# Nanobody substitutions against a uracil-DNA glycosylase-like protein

The target is a bacterial uracil-DNA glycosylase-like domain-containing protein.

Target sequence: MLEKLKQDIDTCLICNAFLPYSPKPIYQINSNAKILIIAQAPGQITHEKGIPFDDLSGDTLRYWLGVNKEQFYNPNLFAIVPMGFCFPGKGKTGDLPPRKECAPQWHHKIFEHLKNIQLTILIGNYSQEYYLKNAPYKNLTDRVFHYSLFLPEYFPLVHPSPLNFRWHTKNKWFKEEIVPELQKIVAKILLS

Starting nanobody, numbered sequentially along the chain: EVQLVESGGGLVQPGGSLTLSCAASGFTFPPYIMAWYRQAPGKKRELVAGIIYNGVTIYMDSVKGRFTISRDNAKNSVYLQMNSLRAEDTAVYYCATPRTNPGSSGNVWGQGTLVTVSS

The two are predicted to dock like this:
């Protein structure tokens, strides 16, 4: 049952020796969820708060999806499943990558319970390399530009970090053309 | 308690026009996505049009160019302007928004307003 799986995830110690803090898996799942968001990993602030996307990146993501916090945090609408469920720690230039052990351990078990998903949103390069590794495009920008190739199953997105301002300056088509289409797709699914 | 109240239904001739209204009340936050559905006798309820708080709209193919959804965020109201009405548009029209409470799924629904297109 899903509650047993949640208990198993919440008590996971696989990465304990490699994490900067005691393992704290941060995710949102319910079997009724209609849209699955595959995120990268919690950052320091998310680790401390215990709430995924309760930050400026989350504000941006919700704008791109055309939803508010009430809808986004409703587990009957959105599942939020990171590539790594625990904050991996800081490296020299930012957060360390998600632990490689995590997605293979948990994702397939979770997906067996998520029978109502109509779209899987892949945020950032780690999720896209994992789930789209056999796809024609090899970089994030090309995948996002050609998002319609991956429909109806997947929607690749750039990470919603405010730090991506240079990417947005070079890729104005994203906010002007792709975001409105994403909002329409999401609205149709939530209304279904 | 949350409520959606439709109005504006009635009898209209083919080729005619009608405006439906929906007032939303009792919500802690404004409903972010609002929609019109319709259900003809013996058929499943179907999405007609939707609108996001920021003004982005969606339409089913059979109503594109004939129907216009709009909203007034200050009044928590959503409207459906229906032009060039056809007999197949005859249905009960429902205002809806996705539920946000964790214990429920599906939509909050209004009571419905009947639109009859007949000569």
């Amino acid at each position: 049952m899903l509650e047993k799986l949640k208990q198993d995830i919440d008590t996971c110690l696989i990465c304990n020796a490699f994490l900067p803090y005691s393992p704290k898996p941060i995710y949102q799942i319910n079997s009724n969820a209609k849209i699955l968001i595959i995120a990268q990993a919690p950052g320091q602030i998310t680790h401390e708060k215990g709430i995924p996307f309760d930050d400026l990146s989350g504000d941006t993501l919700r704008y791109w999806l055309g939803v508010n916090k009430e809808q986004f945090y409703n587990p009957n609408l959105f599942a939020i499943v990171p590539m790594g469920f625990c904050f991996p720690g800081k490296g020299k230039t930012g957060d360390l990558p998600p632990r490689k052990e995590c997605a293979p351990q948990w994702h397939h078990k979770i997906f067996e319970h998520l029978k109502n998903i109509q779209l899987t949103i892949l945020i950032g390069n780690y999720s896209q390399e994992y789930y789209l590794k056999n796809a024609p495009y090899k970089n994030l920008t090309d995948r996002v530009f050609h998002y319609s190739l991956f429909l109806p199953e997947y929607f690749p997105l750039v990470h919603p970090s405010p730090l991506n301002f240079r990417w947005h300056t070079k890729n104005k088509w994203f906010k002007e053309e792709i975001v409105p289409e994403l909002q329409k797709i999401v609205a149709k699914i939530l209304l279904s | 308690e949350v409520q959606l109240v439709e109005s504006g239904g009635g009898l209209v001739q083919p080729g005619g026009s009608l405006t439906l209204s929906c007032a939303a009340s009792g919500f802690t936050f404004p409903p972010y996505i609002m929609a019109w559905y319709r259900q003809a006798p013996g058929k499943k309820r179907e999405l007609v049009a939707g609108i996001i708080y920021n003004g982005v709209t969606i339409y089913m193919d059979s109503v594109k160019g004939r129907f216009t959804i709009s909203r007034d965020n200050a009044k928590n109201s959503v409207y459906l302007q229906m032009n060039s009405l056809r007999a197949e548009d005859t249905a009960v029209y429902y205002c809806a928004t996705p539920r946000t409470n964790p214990g429920s799924s599906g939509n909050v629904w209004g009571q419905g307003t009947l639109v009859t297109v007949s000569s």

All structures and outcomes here are computed predictions, and none has been tested in the laboratory.

1. The starting nanobody is the first parent, and its CDR2 residue V56 rests against target K184. What does V56→Y do? The mutant ranks far lower and is dropped. It cannot be placed on the target with confidence, so its contacts are unknown. A tyrosine ring may be too large for a spot where the compact valine lies along the lysine.

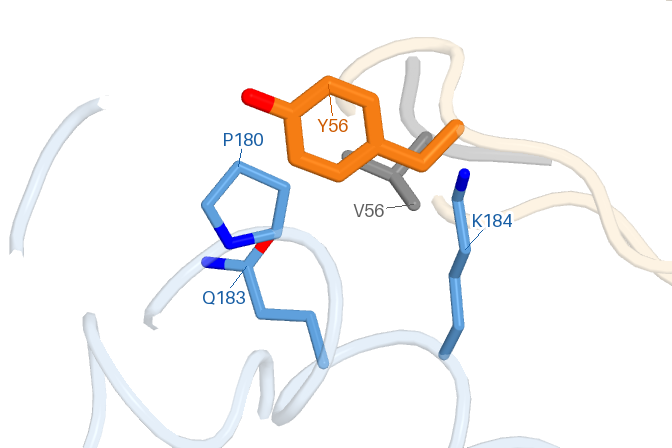
V56→Y is shown near target P180, Q183 and K184, with the old side chain in gray, the new one in orange and target residues in blue. Here and below, any dashes link polar atoms that lie close in one sampled model; the text goes by what most predictions agree on, which may be fewer bonds.

2. In CDR1, F29 lies against target E70. How does F29→H affect the design? Predicted binding is essentially unchanged, and the parent stays. Histidine keeps the contact with E70 and adds a hydrogen bond to it. That bond may merely replace ones that both side chains would otherwise make with water.

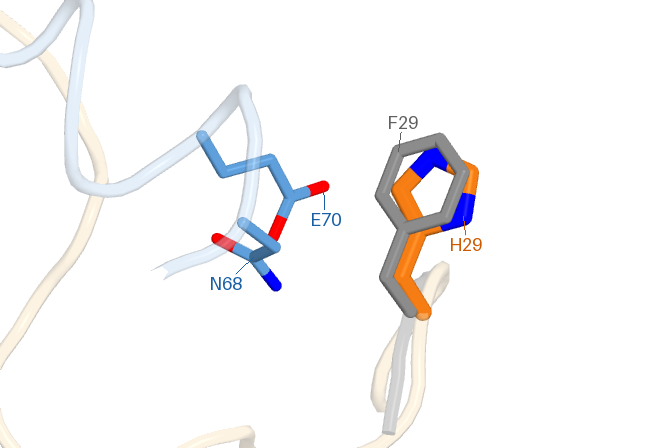
F29→H is shown with target N68 and E70.

3. Nanobody F29 contacts target E70, while N107 in CDR3 only grazes target L190 and L191. What follows from F29→Y together with N107→V? The pair is expected to reduce affinity and is not kept. The tyrosine still meets E70, and the valine settles against L191. These contacts do not explain the decline, and neither substitution can be singled out.

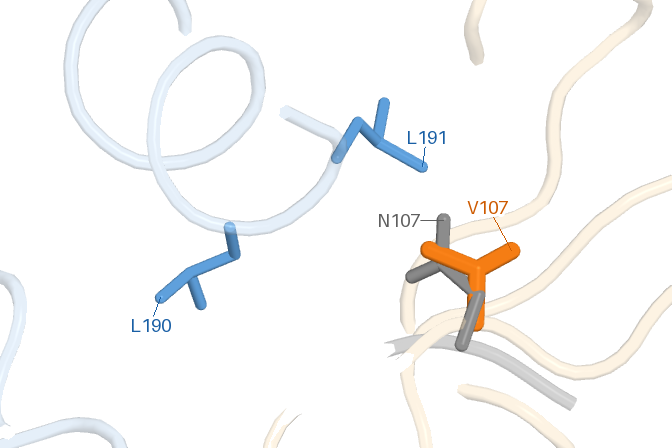
N107→V is shown beside target L190 and L191.

4. Y53 in CDR2 has no consistent contact with the target. Does removing its hydroxyl through Y53→F matter? The mutant is a better predicted binder and becomes the parent. The phenylalanine has no consistent contact in this model either, so the cause is unclear. Possibly a less polar ring is more comfortable near target Y63 and G66.

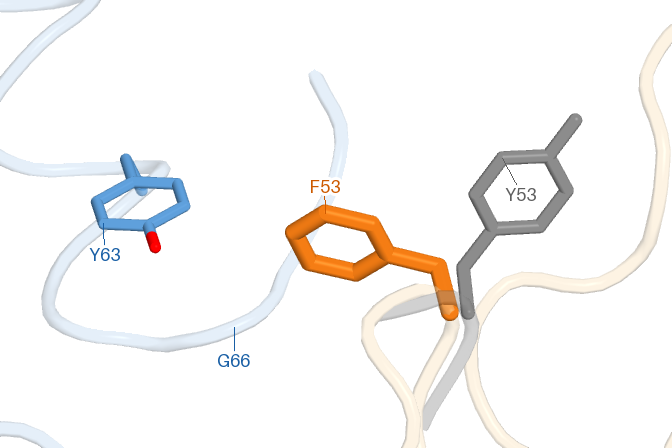
Y53→F is shown with target Y63 and G66.

5. I52 in CDR2 sits against target G66, Q183 and A187, and the backbone of S104 in CDR3 hydrogen-bonds to target N76. How does a mutant with I52→R and S104→M fare? It ranks far below the parent and is discarded. No reliable binding arrangement emerges. A long, charged arginine plausibly fits badly where isoleucine meets small target residues, although the methionine could also contribute.

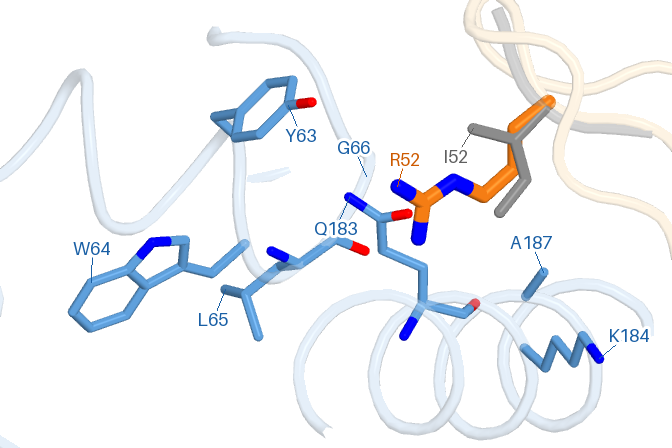
I52→R is laid onto the parent's pose among target Y63, W64, L65, G66, Q183, K184 and A187.

6. P31 in CDR1 makes no lasting contact, and nanobody N107 just brushes target L190 and L191. What is the effect of P31→T with N107→H? Predicted binding is improved, and both substitutions pass into the new parent. The threonine touches and hydrogen-bonds to target N68, while the histidine lies against L191 and hydrogen-bonds to its backbone. Nanobody Y32 gains a hydrogen bond to target E70 but leaves target V67, and nanobody F29 and T100 lose contact with E70. Each new side chain combines packing with a polar bond, which the earlier valine at 107 could not do, so either may account for the gain.

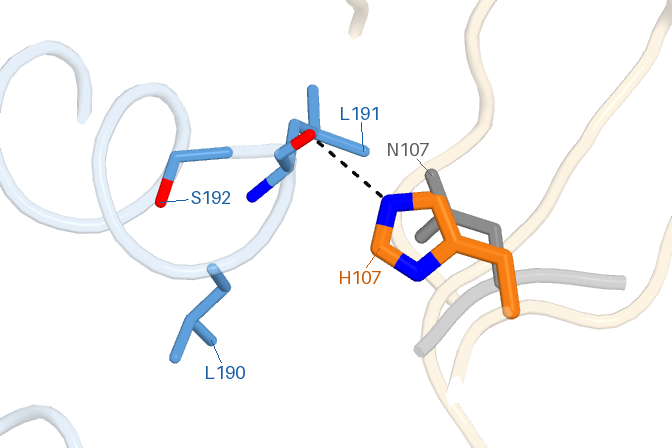
N107→H is shown with target L190, L191 and S192.

7. In the parent's CDR3, R99 makes only glancing contact with target N74 and L77, and S105 has no regular partner. What comes of R99→S plus S105→P? Together they are expected to enhance affinity, and this mutant takes over as parent. S99 hydrogen-bonds to N74 through both backbone and side chain, and P105 rests on target N32 and N76. Nanobody P98 and P102 gain contacts with target L77 and P75 respectively, and nanobody H107 bonds to the backbone of target S192, though nanobody S104 loses its backbone bond to N76. A short polar residue and a rigid proline may seat the loop more closely, but their shares cannot be separated.

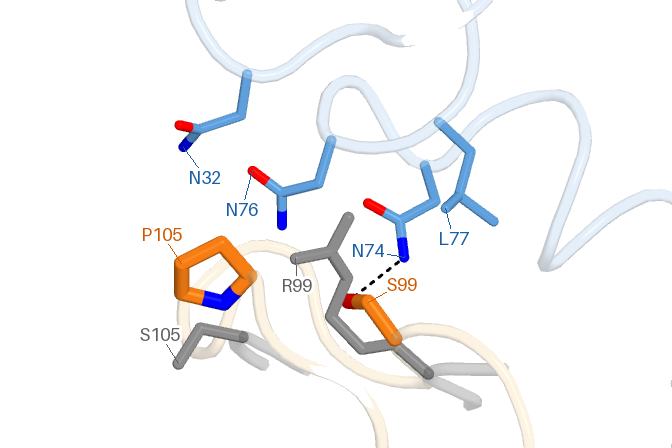
R99→S and S105→P are shown with target N32, N74, N76 and L77.

8. Nanobody T31 touches and hydrogen-bonds to target N68, and nanobody I52 leans on target Q183. Where do T31→Y and I52→W leave the design? It is a far poorer predicted binder, so the parent is retained. The complex is too uncertain for contacts to be read. Tryptophan may crowd the helix carrying Q183, and tyrosine may be unable to reproduce threonine's short-range bond.

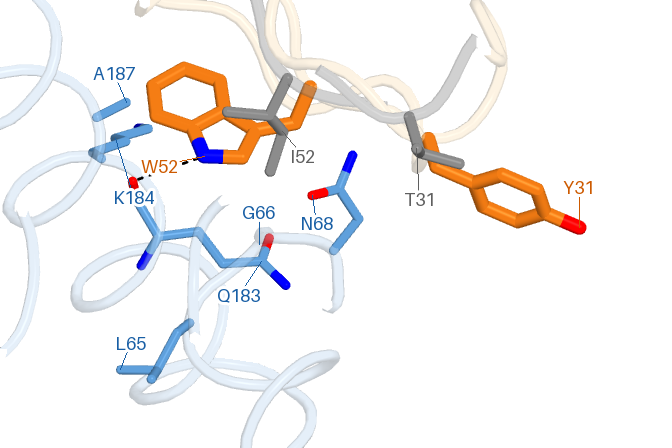
I52→W and T31→Y are shown with target L65, G66, N68, Q183, K184 and A187.

9. N101 in CDR3 uses its backbone to hydrogen-bond to target N76. What happens with N101→H? The mutant ranks about level with the parent and is not adopted. Histidine makes the same backbone bond, which suggests that the side chain matters little to this interaction.

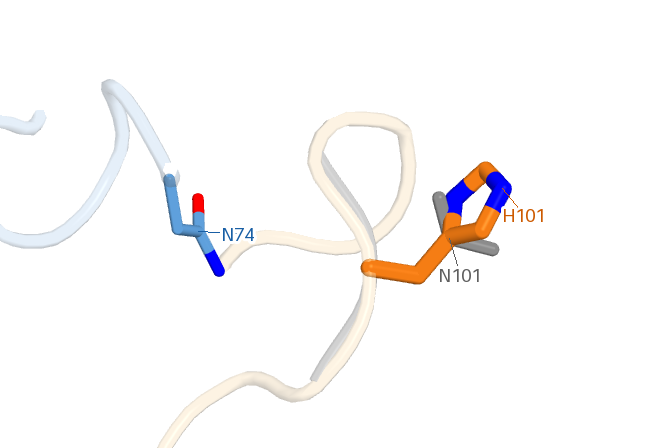
N101→H is shown near target N74.

10. T28 in CDR1 hydrogen-bonds to target E70, and P98 in CDR3 nestles against target L77, L190 and L191. How do T28→K and P98→W compare with the parent? They are expected to hurt badly, and neither is kept. The lysine finds no stable partner, and the tryptophan touches L77 and L190 but not L191. Nanobody Y32 loses its packing against target E70 and Q71, and nanobody I33 leaves L190, although nanobody T31 gains a backbone bond to target N68. The bulky indole may wedge the surfaces apart, but a cost from the lysine is not excluded.

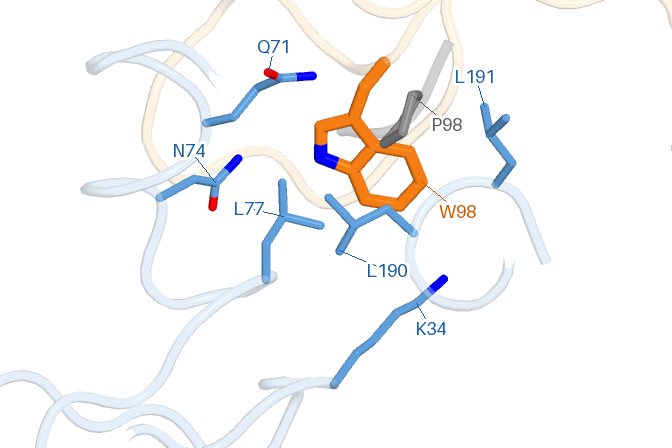
P98→W is shown with target K34, Q71, N74, L77, L190 and L191.

11. Given the hydrogen bond from nanobody T28 to target E70, what does T28→N do by itself? Predicted binding is about the same, and the parent stands. Asparagine makes no persistent contact, and nanobody I33 again loses target L190. The bond from position 28 therefore seems dispensable, which points toward the tryptophan as the main problem in the previous mutant.

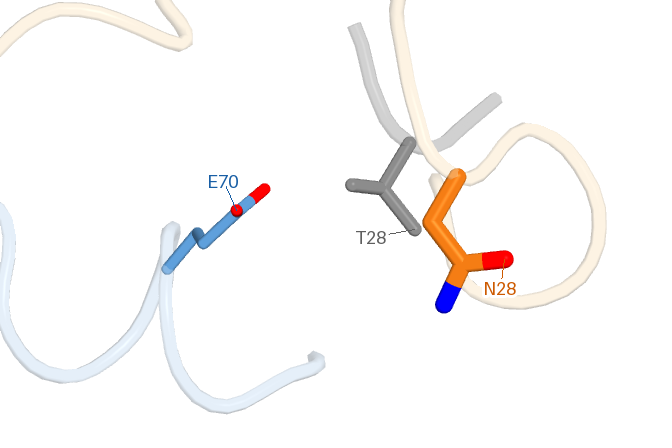
T28→N is shown with target E70.

12. I33 in CDR1 contacts target A187, L190 and L191, and nanobody S99 bonds to target N74 through backbone and side chain. What results from I33→L with S99→D? The ranking hardly moves, and the parent remains. Leucine covers the same hydrophobic residues. Aspartate keeps the backbone bond to N74, shifts the side-chain bond to target N76, and touches both N76 and target L77. Nanobody Y37 also gains packing against L191. These look like even exchanges, though opposing effects could be cancelling.

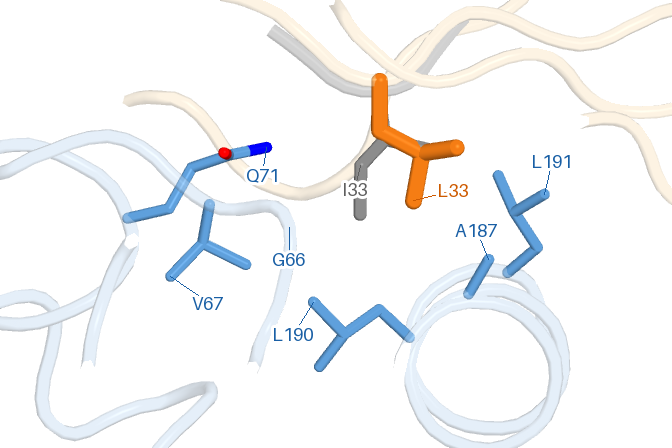
I33→L is shown with target G66, V67, Q71, A187, L190 and L191.

13. Y32 in CDR1 spans target N68, E70 and Q71 and hydrogen-bonds to E70, while nanobody I52 touches target Q183. What do Y32→A and I52→N bring? Predicted binding is reduced, and the mutant is set aside. Alanine scarcely reaches N68 and Q71, while the new asparagine hydrogen-bonds to Q183. Nanobody T31, F53 and N54 gain interactions with target N68, V67 and Y63 respectively, but CDR3 loses packing against target L77 and hydrogen bonds to target N74 and S192. Losing the broad tyrosine ring probably outweighs the additions, although position 52 may also prefer isoleucine.

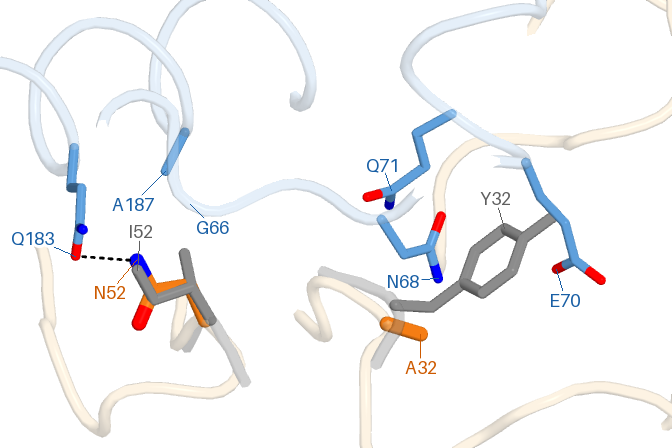
Y32→A and I52→N are shown with target G66, N68, E70, Q71, Q183 and A187.

14. Nanobody T28 bonds to target E70, and P102 in CDR3 touches target P75 while its backbone bonds to target N76. How does T28→N fare alongside P102→R? The pair is expected neither to help nor to hurt, so the parent continues. Arginine preserves the proline's interactions and also reaches target Y73. The bond from position 28 disappears, as do the links from nanobody I33 to target L190 and from nanobody H107 to target S192. Since T28→N alone is neutral, position 102 appears to tolerate arginine without benefiting from it.

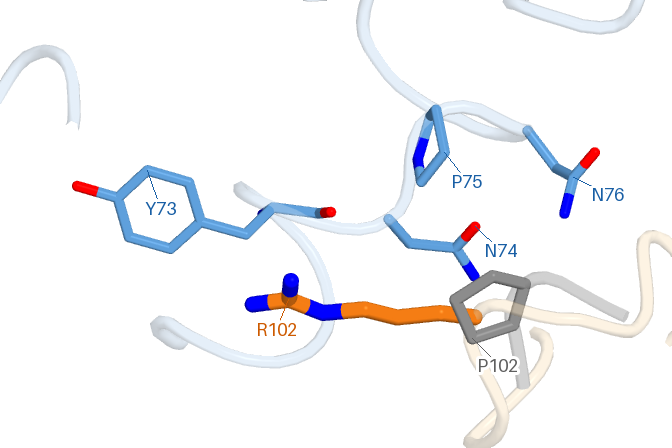
P102→R is shown with target Y73, N74, P75 and N76.

15. Nanobody P98 meets target L77, L190 and L191, and nearby T100 in CDR3 skims target N74. What is the outcome of P98→L with T100→Y? The mutant is a comparable predicted binder and does not replace the parent. Leucine keeps L190 and L191 but not L77, and tyrosine only grazes target E70. Nanobody Y32 loses packing against target E70 and Q71, and nanobody I33 against target A187. Position 98 seems to accommodate a medium aliphatic side chain more easily than tryptophan, though neither is tested alone.

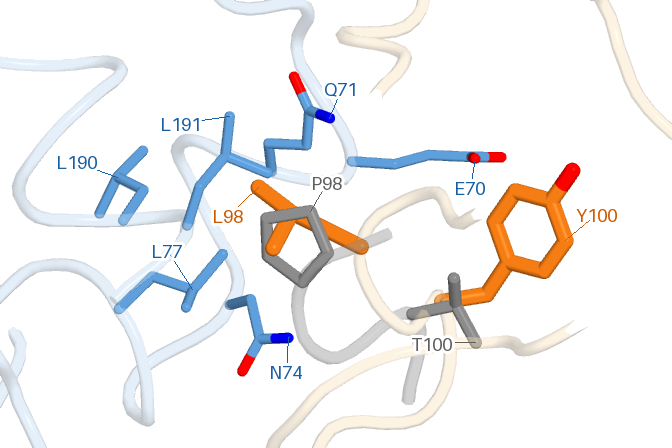
P98→L and T100→Y are shown with target E70, Q71, N74, L77, L190 and L191.

16. G50 in CDR2 is only just in contact with target L191. What does G50→D do? It is expected to reduce affinity sharply and is rejected. The nanobody no longer has a dependable position on the target. Glycine probably leaves room for L191, whereas aspartate would put both bulk and a poorly solvated charge beside that hydrophobic side chain.

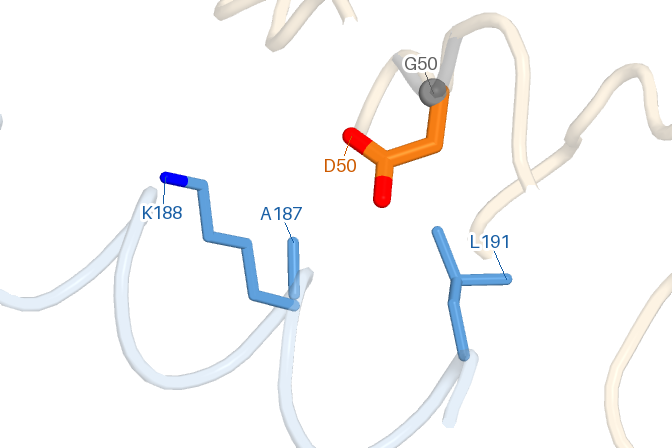
G50→D is laid onto the parent's pose beside target A187, K188 and L191.

17. N54 in CDR2 hydrogen-bonds to target Q183, and nanobody G50 lightly touches target L191. What if N54→S accompanies G50→D? This mutant also ranks far lower, leaving the parent in place. Again no trustworthy complex is obtained. The aspartate alone is enough to cause such a fall, so serine offers no rescue and its own effect remains unknown.

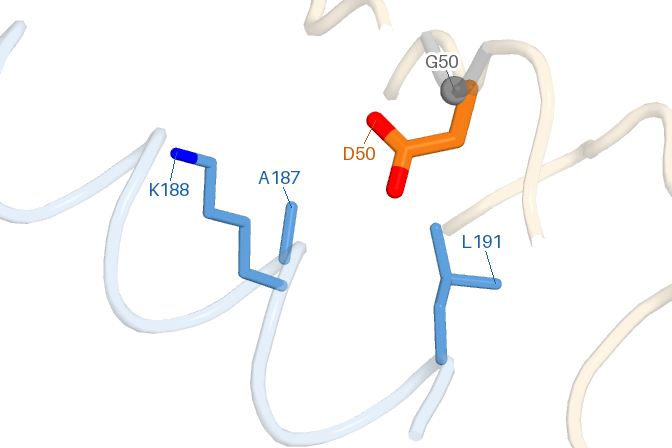
G50→D in the double mutant is laid onto the parent's pose with target A187, K188 and L191.

The best design overall is mutant 7, which carries P31→T, Y53→F, R99→S, S105→P and N107→H. It ranks far higher than the starting nanobody, and its interface is predicted with confidence.

Final sequence: EVQLVESGGGLVQPGGSLTLSCAASGFTFPTYIMAWYRQAPGKKRELVAGIIFNGVTIYMDSVKGRFTISRDNAKNSVYLQMNSLRAEDTAVYYCATPSTNPGSPGHVWGQGTLVTVSS

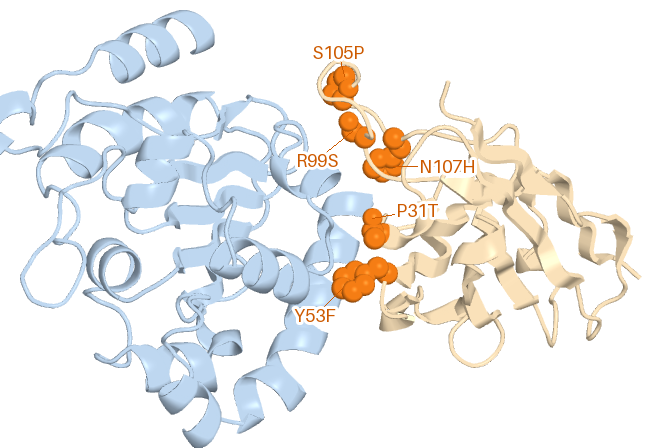
The whole final complex is shown with the target in pale blue, the nanobody in pale orange and the side chains that differ from the start as orange spheres.

The predictions favor a largely hydrophobic surface around the target's C-terminal helix. Nanobody I33, A35, L47 and P98 gather around target L191, with G50 apparently leaving it room, while nanobody I52, V56 and I58 cover the stretch from target Q183 to K188. Hydrogen-bonding side chains line this patch: nanobody N54 reaches Q183, and nanobody Y37 and H107 meet the target's terminal backbone. Phenylalanine is favored over tyrosine at nanobody position 53, and in the final model it rests against target Y63 and G66.

Along target N68 to N76, the favored nanobody has a small hydroxyl side chain at 31, a tyrosine at 32, and a CDR3 that bonds through its backbone, with serine at 99 and proline at 105. These preferences, like that for histidine at 107, come from paired substitutions. Nanobody positions 28, 29, 101 and 102 accept some variation without predicted gain.

The predictions argue most directly against aspartate at nanobody position 50 and tyrosine at 56. With less certainty, they also disfavor arginine or tryptophan at 52 and tryptophan at 98. Where the nanobody presses against the helix, they favor compact, uncharged side chains.